Q: The target is ribose 5-phosphate isomerase from Clostridium: MYNADKYKKIIDIICSIKGIDENELCKILKDKDLKYLLFLFLKKYKCDNLERISRDFFINNKKVVNYNFRKAQEKLLINSQFREIYFEIEKEIEK

The starting antibody Fv is: VH: DVQLQESGPGLVKPSQSLSLTCTVTGYSITSAFFLNWIRQFPGNKLEWMGYIDLFGSISYNPSLKSRISITRDTSKNQFFLQLNSVTTEDTATYYCAITYFSTSYWGQGTLVTVSA VL: DIVLTQSPTIMSVSPGEKVTLTCSASSSVSTGFLYWYQQKPGSSPKVWIYSASNLASGVPARFSGSGSGTSYSLTISSMEAEDAASYFCLQISSGRWTFGGGTKLELK

The two are predicted to dock like this:
């Protein structure tokens, strides 16, 4: 049986780094770097549909999602330490 | 190939500080989700002492928080444990470990005995 | 803090028998943060099962993990001699790691 849904895996990995429990997902949004990493990976793996995001993060506005993704891309281009963190998380997702 | 190796004194007197070094080869410590210190008491009980995370932030076991310090030196690819004010109850085998999800790299462990 | 209880401390089983090791938590633990480690005498621990049910790389398919809430299990469908080891559960909550006391699994 094939199931390529990366959404839960992305959430689990980001949560595990900072010890965020599954009932505390909104804490990801309170940390700018975690929020940026979240949106970068949700977009990368095409898991960014508004239904899932609104359910778990209470974000009902696609403009907010797109804004944060754009800011995250800017940081990824400018900040080498953030890029290294991004690549290490990406490697774990791809396992 | 990835290797972690603990080093430091095997015997420490009560009330002194225990200091250990983990030397990592074949793996960059800046790539680790967690750089852990974990100890195993006589009788095999494991205790997590603390870690440095991928962001460079620290988390300590609350039972040790007043006595423990974990640091790293990325230029030497090493990370360190300091445990202050030791007692005979701190006698254990000390491990450094990079372990999370399916990743599991541990040192072979070093016995530290706290004795007068 | 959460306490993880593993009983019994020692379990002896014959080759080919089904083995179930249990890990009981004093309060609910997320399945995403529940791990099992295997340790053989003279060696350091290594991850065996992560996120309650995922086998680590190289772990034989006869192993499985299950559970939720306060009750988790590691199962071996048919005991092999190489499976004799100590098994520890681990949970992560609020950035803190807690190990269970371990079960030593022996070949009868």
């Amino acid at each position: 049986m094939y199931n390529a849904d990366k959404y839960k895996k992305i959430i689990d990995i980001i949560c595990s780094i900072k010890g965020i429990d599954e009932n505390e997902l909104c804490k990801i949004l309170k940390d700018k770097d975690l929020k940026y990493l979240l949106f970068l990976f949700l977009k990368k793996y095409k898991c960014d549909n508004l239904e899932r995001i609104s359910r778990d993060f209470f974000i009902n506005n696609k403009k907010v999602v797109n804004y944060n993704f754009r800011k995250a891309q800017e940081k990824l281009l400018i900040n080498s330490q953030f890029r290294e963190i991004y690549f290490e998380i990406e490697k774990e997702i791809e396992k | 190939d990835v290797q972690l190796q603990e080093s430091g004194p095997g015997l420490v007197k009560p009330s002194q500080s225990l200091s250990l070094t983990c030397t990592v080869t074949g793996y960059s410590i800046t790539s680790a989700f967690f750089l852990n210190w974990i100890r195993q008491f006589p009788g095999n009980k494991l205790e997590w002492m603390g870690y440095i995370d991928l962001f460079g932030s620290i988390s300590y076991n609350p039972s040790l928080k007043s006595r423990i310090s974990i640091t790293r030196d990325t230029s030497k690819n090493q990370f360190f444990l300091q445990l202050n004010s030791v007692t005979t109850e701190d006698t254990a085998t000390y491990y450094c470990a990079i372990t999370y999800f399916s990743t599991s790299y541990w040192g072979q462990g070093t016995l530290v005995t706290v004795s007068a | 803090d959460i306490v993880l209880t593993q009983s019994p401390t020692i379990m002896s089983v014959s080759p080919g028998e089904k083995v179930t090791l249990t890990c009981s938590a004093s309060s609910s633990v997320s399945t995403g943060f529940l791990y099992w480690y295997q340790q053989k005498p003279g060696s350091s621990p290594k991850v065996w099962i992560y996120s309650a049910s995922n086998l680590a790389s190289g772990v034989p398919a006869r192993f499985s993990g299950s559970g939720s809430g306060t009750s988790y299990s590691l199962t071996i469908s048919s005991m092999e001699a190489e499976d004799a080891a100590s098994y520890f559960c681990l949970q992560i909550s609020s950035g803190r790691w807690t190990f269970g006391g371990g079960t030593k699994l022996e070949l009868k």

A: All structures and binding effects discussed here are computed, not measured.

Q: With each chain numbered sequentially, VL Ser93 grazes target Asp21, and VL Ser94 grazes target Gly19 and Asp21. Would you expect VL Ser93→Thr + Ser94→Asn to loosen the binder's hold?

A: Yes, the predicted hold is far looser, so the starting design remains the parent. The mutant has no reliable pose to show why these modest enlargements cost so much.

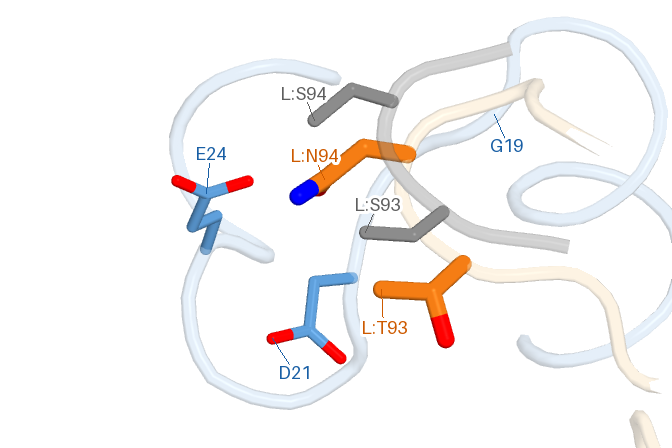
VL Ser93→Thr + Ser94→Asn, with old side chains gray, new ones orange, and target Gly19, Asp21 and Glu24 blue. These views use one predicted model apiece and draw its polar contacts as dashes; the text counts only contacts that most of the models share.

Q: VH Phe55 rests against target Ile17, Lys18, Leu34, Leu37 and Ile85, and VH Phe101 against target Ile13, Ser16 and Glu92. Is VH Phe55→Pro + Phe101→Trp neutral?

A: No, it is predicted to be highly detrimental, with no dependable placement. Proline probably cannot cover that hydrophobic patch, though the bulkier tryptophan may share the blame.

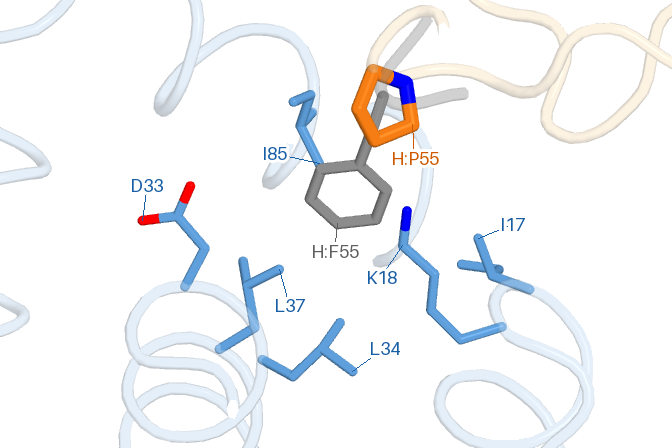
VH Phe55→Pro, overlaid on the parent's pose, with target Ile17, Leu34, Leu37 and Ile85.

Q: How would VH Phe55→Leu + VL Ser93→Glu, at that same patch and beside target Asp21 respectively, change the interaction?

A: It would weaken it greatly in the prediction, leaving the pose uncertain. Leucine may fill the patch less well than a ring, and glutamate may repel target Asp21.

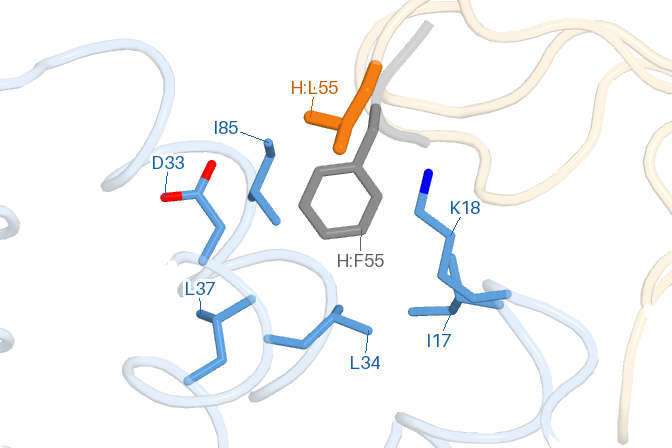
VH Phe55→Leu, overlaid on the parent's pose, with target Ile17, Leu34, Leu37 and Ile85.

Q: VH Thr103 hydrogen-bonds to target Lys95. Is VH Thr103→Pro a gain or a loss?

A: Seemingly a large loss, with no convincing modelled pose. Proline lacks both the hydroxyl and the backbone NH, so it could break that bond and distort CDR-H3.

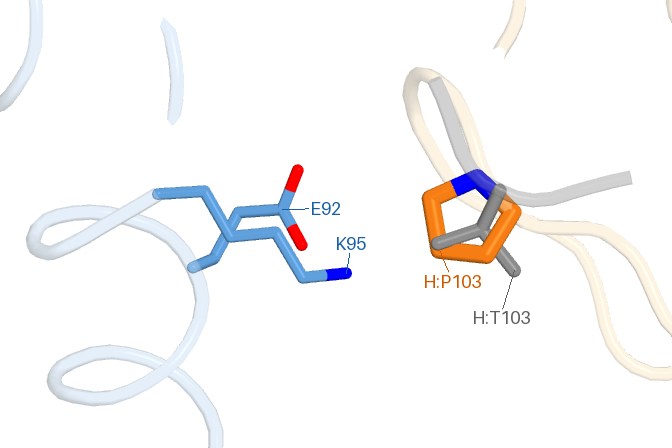
VH Thr103→Pro, with target Glu92 and Lys95.

Q: VH Phe34 touches target Ile17, VH Leu54 touches target Ile17, Ile85, Glu88 and Ile89, and VL Thr31 has no consistent partner. Any penalty from VH Phe34→Tyr + VH Leu54→Asp + VL Thr31→Gly?

A: Yes, a heavy predicted penalty, and the new contacts are unresolved. Aspartate among isoleucines and beside a glutamate is the likeliest cause, although it is not tested alone.

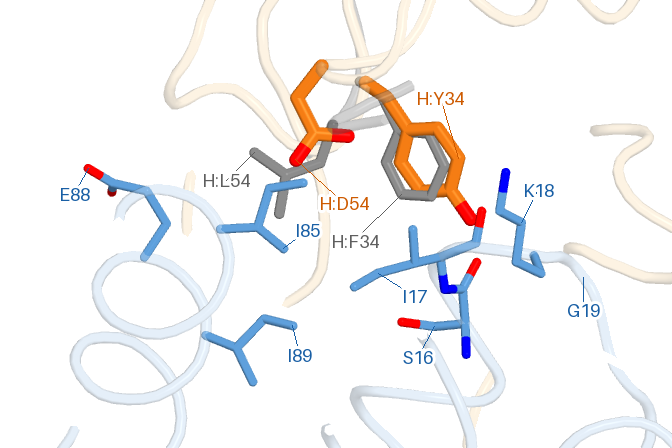
VH Leu54→Asp + Phe34→Tyr, overlaid on the parent's pose, with target Ile17, Ile85, Glu88 and Ile89.

Q: VH Tyr100 only brushes target Glu92, and VL Gly32 makes no lasting contact. Changing them along with that leucine, would VH Leu54→Ile + VH Tyr100→Lys + VL Gly32→Asn loosen the hold?

A: No, it tightens the predicted hold, and this mutant becomes the parent. VH Lys100 forms salt bridges with target Glu88 and Glu92, VL Asn32 hydrogen-bonds to target Lys8 and Asp12, and VH Ile54 keeps only target Ile85 and Glu88. The new polar contacts plausibly outweigh the lost packing, but no single substitution can be credited.

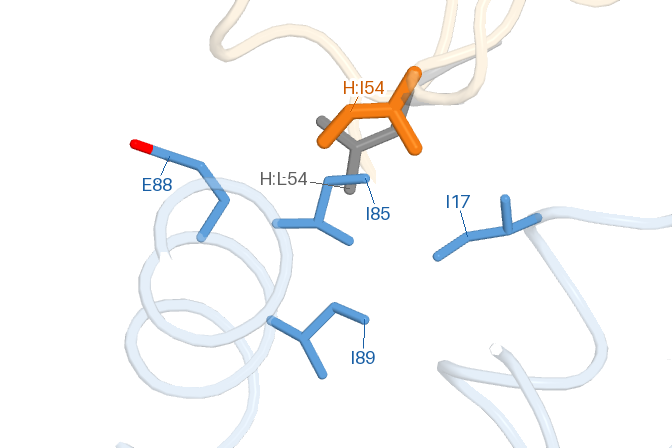
VH Leu54→Ile, with target Ile17, Ile85, Glu88 and Ile89.

Q: Given those contacts for VH Ile54 and VL Asn32, is VH Ile54→Phe + VL Asn32→Leu neutral?

A: No, it is computed to be very detrimental, with no trustworthy pose. Leucine cannot make asparagine's side-chain hydrogen bonds, and the ring may alter the packing nearby.

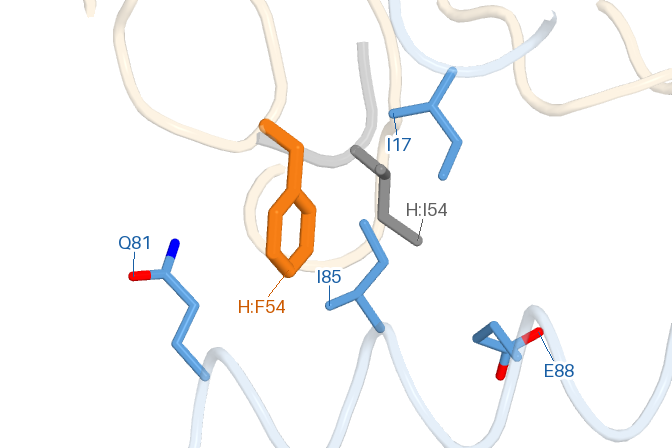
VH Ile54→Phe, with target Ile17, Gln81, Ile85 and Glu88.

Q: VH Phe101 now lies against target Asp12, Ile13, Ser16 and Glu92. How would VH Phe101→Leu change the interaction?

A: It is predicted to strengthen it, and is carried forward. Leucine contacts target Ile13 and Ser16. Reduced contact does not explain a gain, but a smaller aliphatic group may sit more comfortably against this helix.

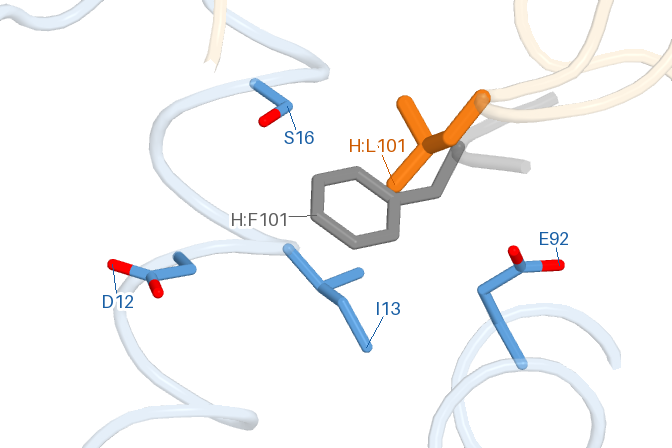
VH Phe101→Leu, with target Asp12, Ile13, Ser16 and Glu92.

Q: VL Ser94 just reaches target Gly19. Is VL Ser94→Gly a gain or a loss?

A: A wash in the prediction, so the parent keeps serine. Glycine makes the same faint contact, suggesting that the hydroxyl adds little.

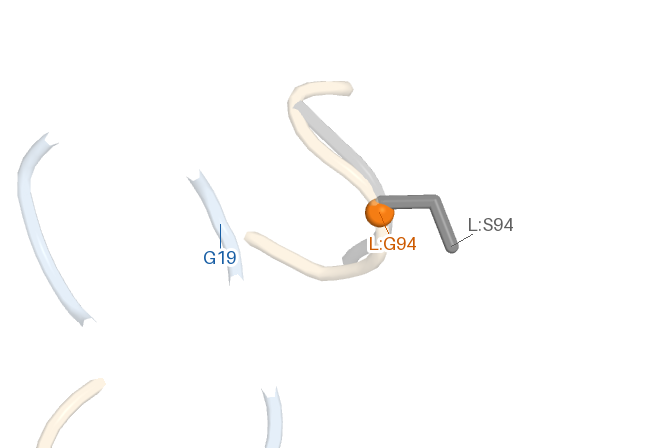
VL Ser94→Gly, with target Gly19.

Q: VH Ile54 meets target Ile85 and Glu88, VH Lys100 pairs with that glutamate, and VH Ile58 has no regular target contact. Any penalty from VH Ile54→Phe + Ile58→Thr + Lys100→Thr?

A: Yes, a steep computed penalty, without a settled pose. Losing the salt bridge is a plausible cause, although VH Phe54 also appears in an earlier loss.

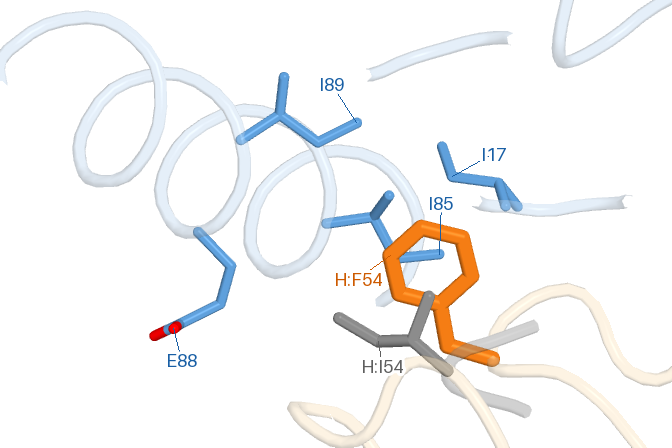
VH Ile54→Phe, with target Ile17, Ile85, Glu88 and Ile89.

Q: VH Thr30 skims target Glu84, and VL Ile92 has no stable contact. Would you expect VH Thr30→Arg + VL Ile92→Thr to loosen the hold?

A: No, the modelled hold is far tighter, making this the new parent. VH Arg30 forms a salt bridge with target Glu84. VL Thr92 lightly touches target Gly19, and VL Ser94 gains a backbone-to-backbone hydrogen bond with that glycine. Charge pairing and a better-seated CDR-L3 may both contribute.

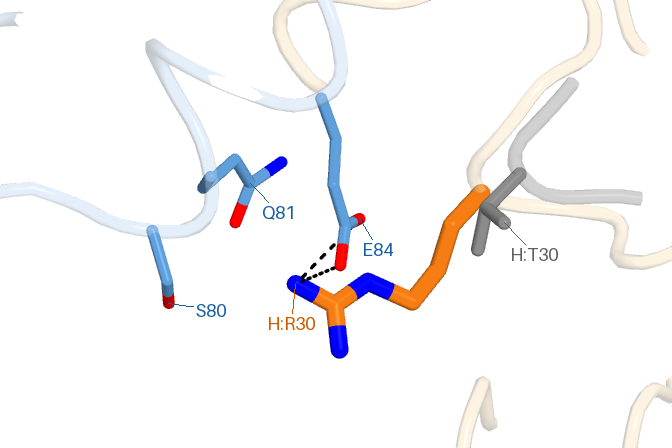
VH Thr30→Arg, with target Ser80, Gln81 and Glu84.

Q: Beside that new salt bridge, VH Ser31 hydrogen-bonds to target Glu88. Is VH Arg30→Lys + VH Ser31→Asp + VL Ser94→Asp neutral?

A: No, predicted binding is much worse. The salt bridge and backbone bond survive, but VH Asp31 sits near target Glu84 and Glu88, and VL Asp94 near target Glu24. Repulsion between like charges is the likely reason.

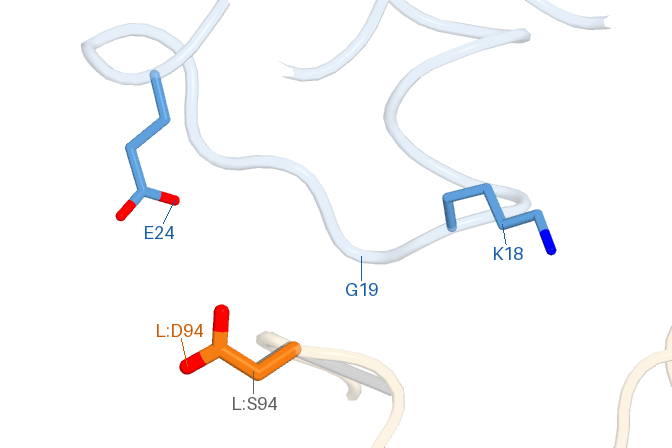
VL Ser94→Asp, with target Lys18, Gly19 and Glu24.

Q: VH Phe33 presses on target Ile17, Glu88, Ile89 and Glu92, VH Ser102 hydrogen-bonds to target Lys95, and VL Ser94 has its backbone bond. How would VH Phe33→Asp + VH Ser102→Trp + VL Ser94→Arg change the interaction?

A: It is expected to weaken it sharply, and no clear pose emerges. Trading a ring for an acid beside glutamates looks costly, though either bulky replacement could also interfere.

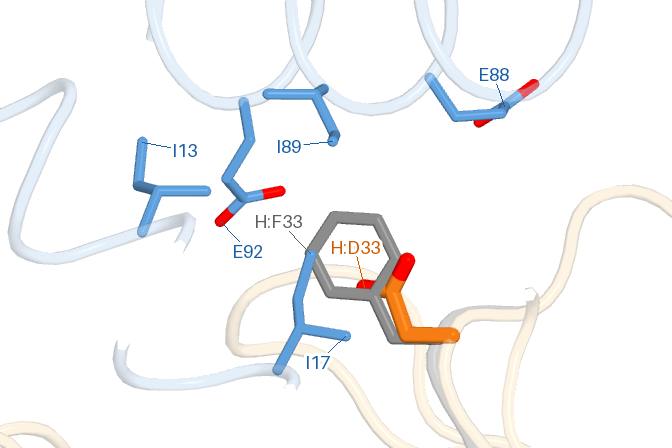
VH Phe33→Asp, overlaid on the parent's pose, with target Ile17, Glu88, Ile89 and Glu92.

Q: VL Ser30 grazes target Asp21, while VH Ile54 and VL Ser94 have the contacts already described. Is VH Ile54→Phe + VL Ser30→Ile + VL Ser94→Phe a gain or a loss?

A: A large predicted loss. VH Phe54 contacts target Ile17, Ile85 and Ile89 and makes a backbone hydrogen bond with target Gln81. VL Ile30 meets target Glu22, and VL Phe94 meets target Asp21 while keeping the backbone bond. These added contacts do not explain the loss, though covering acids with hydrophobic groups may be unfavorable.

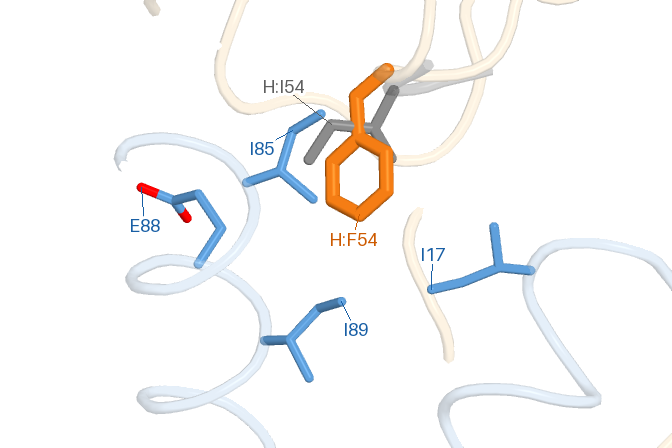
VH Ile54→Phe, with target Ile17, Ile85, Glu88 and Ile89.

Q: VH Arg30 pairs with target Glu84. Any penalty from VH Arg30→Lys alone?

A: None predicted, and no bonus either, so arginine stays. Lysine keeps the salt bridge, which suggests that either positive residue serves and implicates the aspartates in the earlier VH Lys30 mutant.

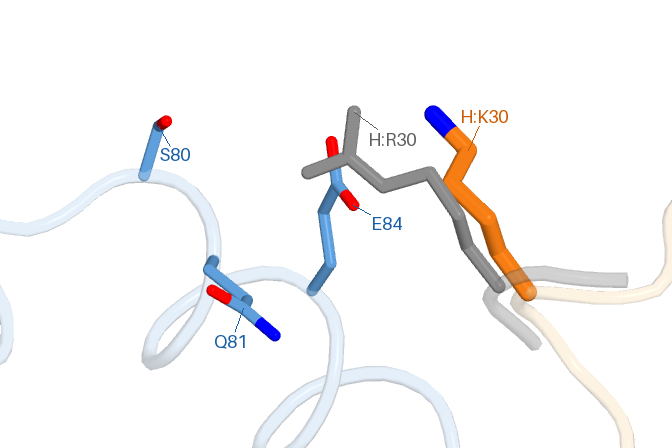
VH Arg30→Lys, with target Ser80, Gln81 and Glu84.

Q: VH Arg30 has that bridge, VH Phe55 covers its hydrophobic patch, and VH Ser102 bonds to target Lys95. Would VH Arg30→Asp + Phe55→Met + Ser102→Arg loosen the hold?

A: Yes, the predicted hold loosens greatly. VH Asp30 faces target Glu84, VH Arg102 approaches target Lys9, and VH Met55 stays on the patch but loses target Ile17 and Lys18. Repulsion and thinner packing could both be responsible.

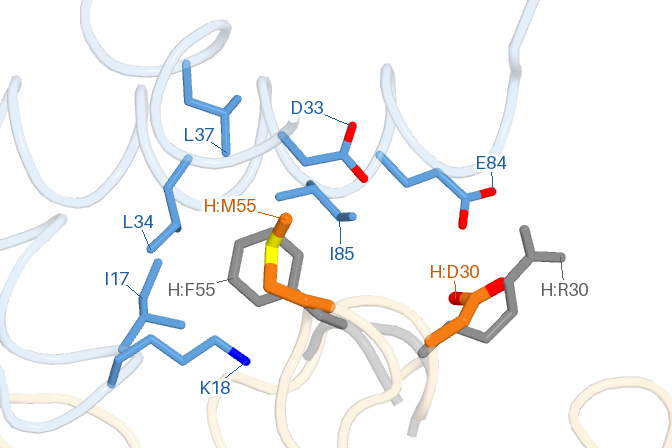
VH Phe55→Met + Arg30→Asp, with target Ile17, Lys18, Leu34, Leu37, Glu84 and Ile85.

Q: Which design comes out best overall?

A: The current parent, with far better predicted binding than the start. It carries VH Thr30→Arg + Leu54→Ile + Tyr100→Lys + Phe101→Leu and VL Gly32→Asn + Ile92→Thr: VH: DVQLQESGPGLVKPSQSLSLTCTVTGYSIRSAFFLNWIRQFPGNKLEWMGYIDIFGSISYNPSLKSRISITRDTSKNQFFLQLNSVTTEDTATYYCAITKLSTSYWGQGTLVTVSA VL: DIVLTQSPTIMSVSPGEKVTLTCSASSSVSTNFLYWYQQKPGSSPKVWIYSASNLASGVPARFSGSGSGTSYSLTISSMEAEDAASYFCLQTSSGRWTFGGGTKLELK

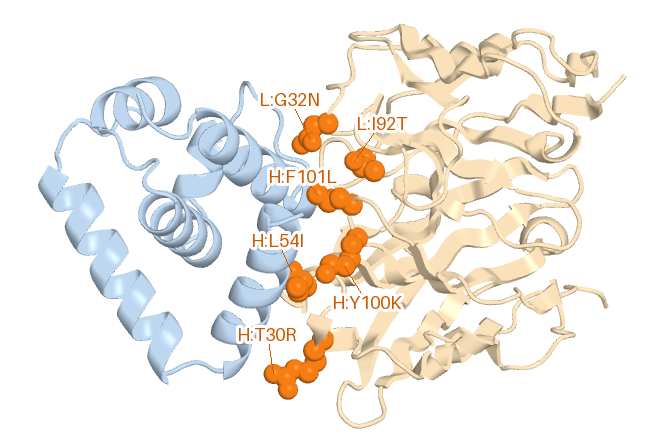
The final complex, with the target pale blue, the binder pale orange, and side chains that differ from the start as orange spheres.

Q: What does this target want from a binder?

A: The predictions favor a hydrophobic center: VH Phe33, Phe34, Ile54 and Phe55 over target Ile17, Leu34, Leu37, Ile85 and Ile89, with leucine preferred to phenylalanine at VH 101 against target Ile13. At the edge, they favor positive side chains at VH 30 and 100, facing target Glu84 and Glu88, while VH Asp53 pairs with target Lys18. Serines at VH 31, 57 and 102 supply hydrogen bonds, VL Asn32 rests on target Asp12, and the backbone of VL Ser94 bonds to target Gly19.

They disfavor proline at VH 103. From combined substitutions only, and so less certainly, they also disfavor like charges facing each other, losing the rings at VH 33 or 55, phenylalanine at VH 54, and larger side chains at VL 94.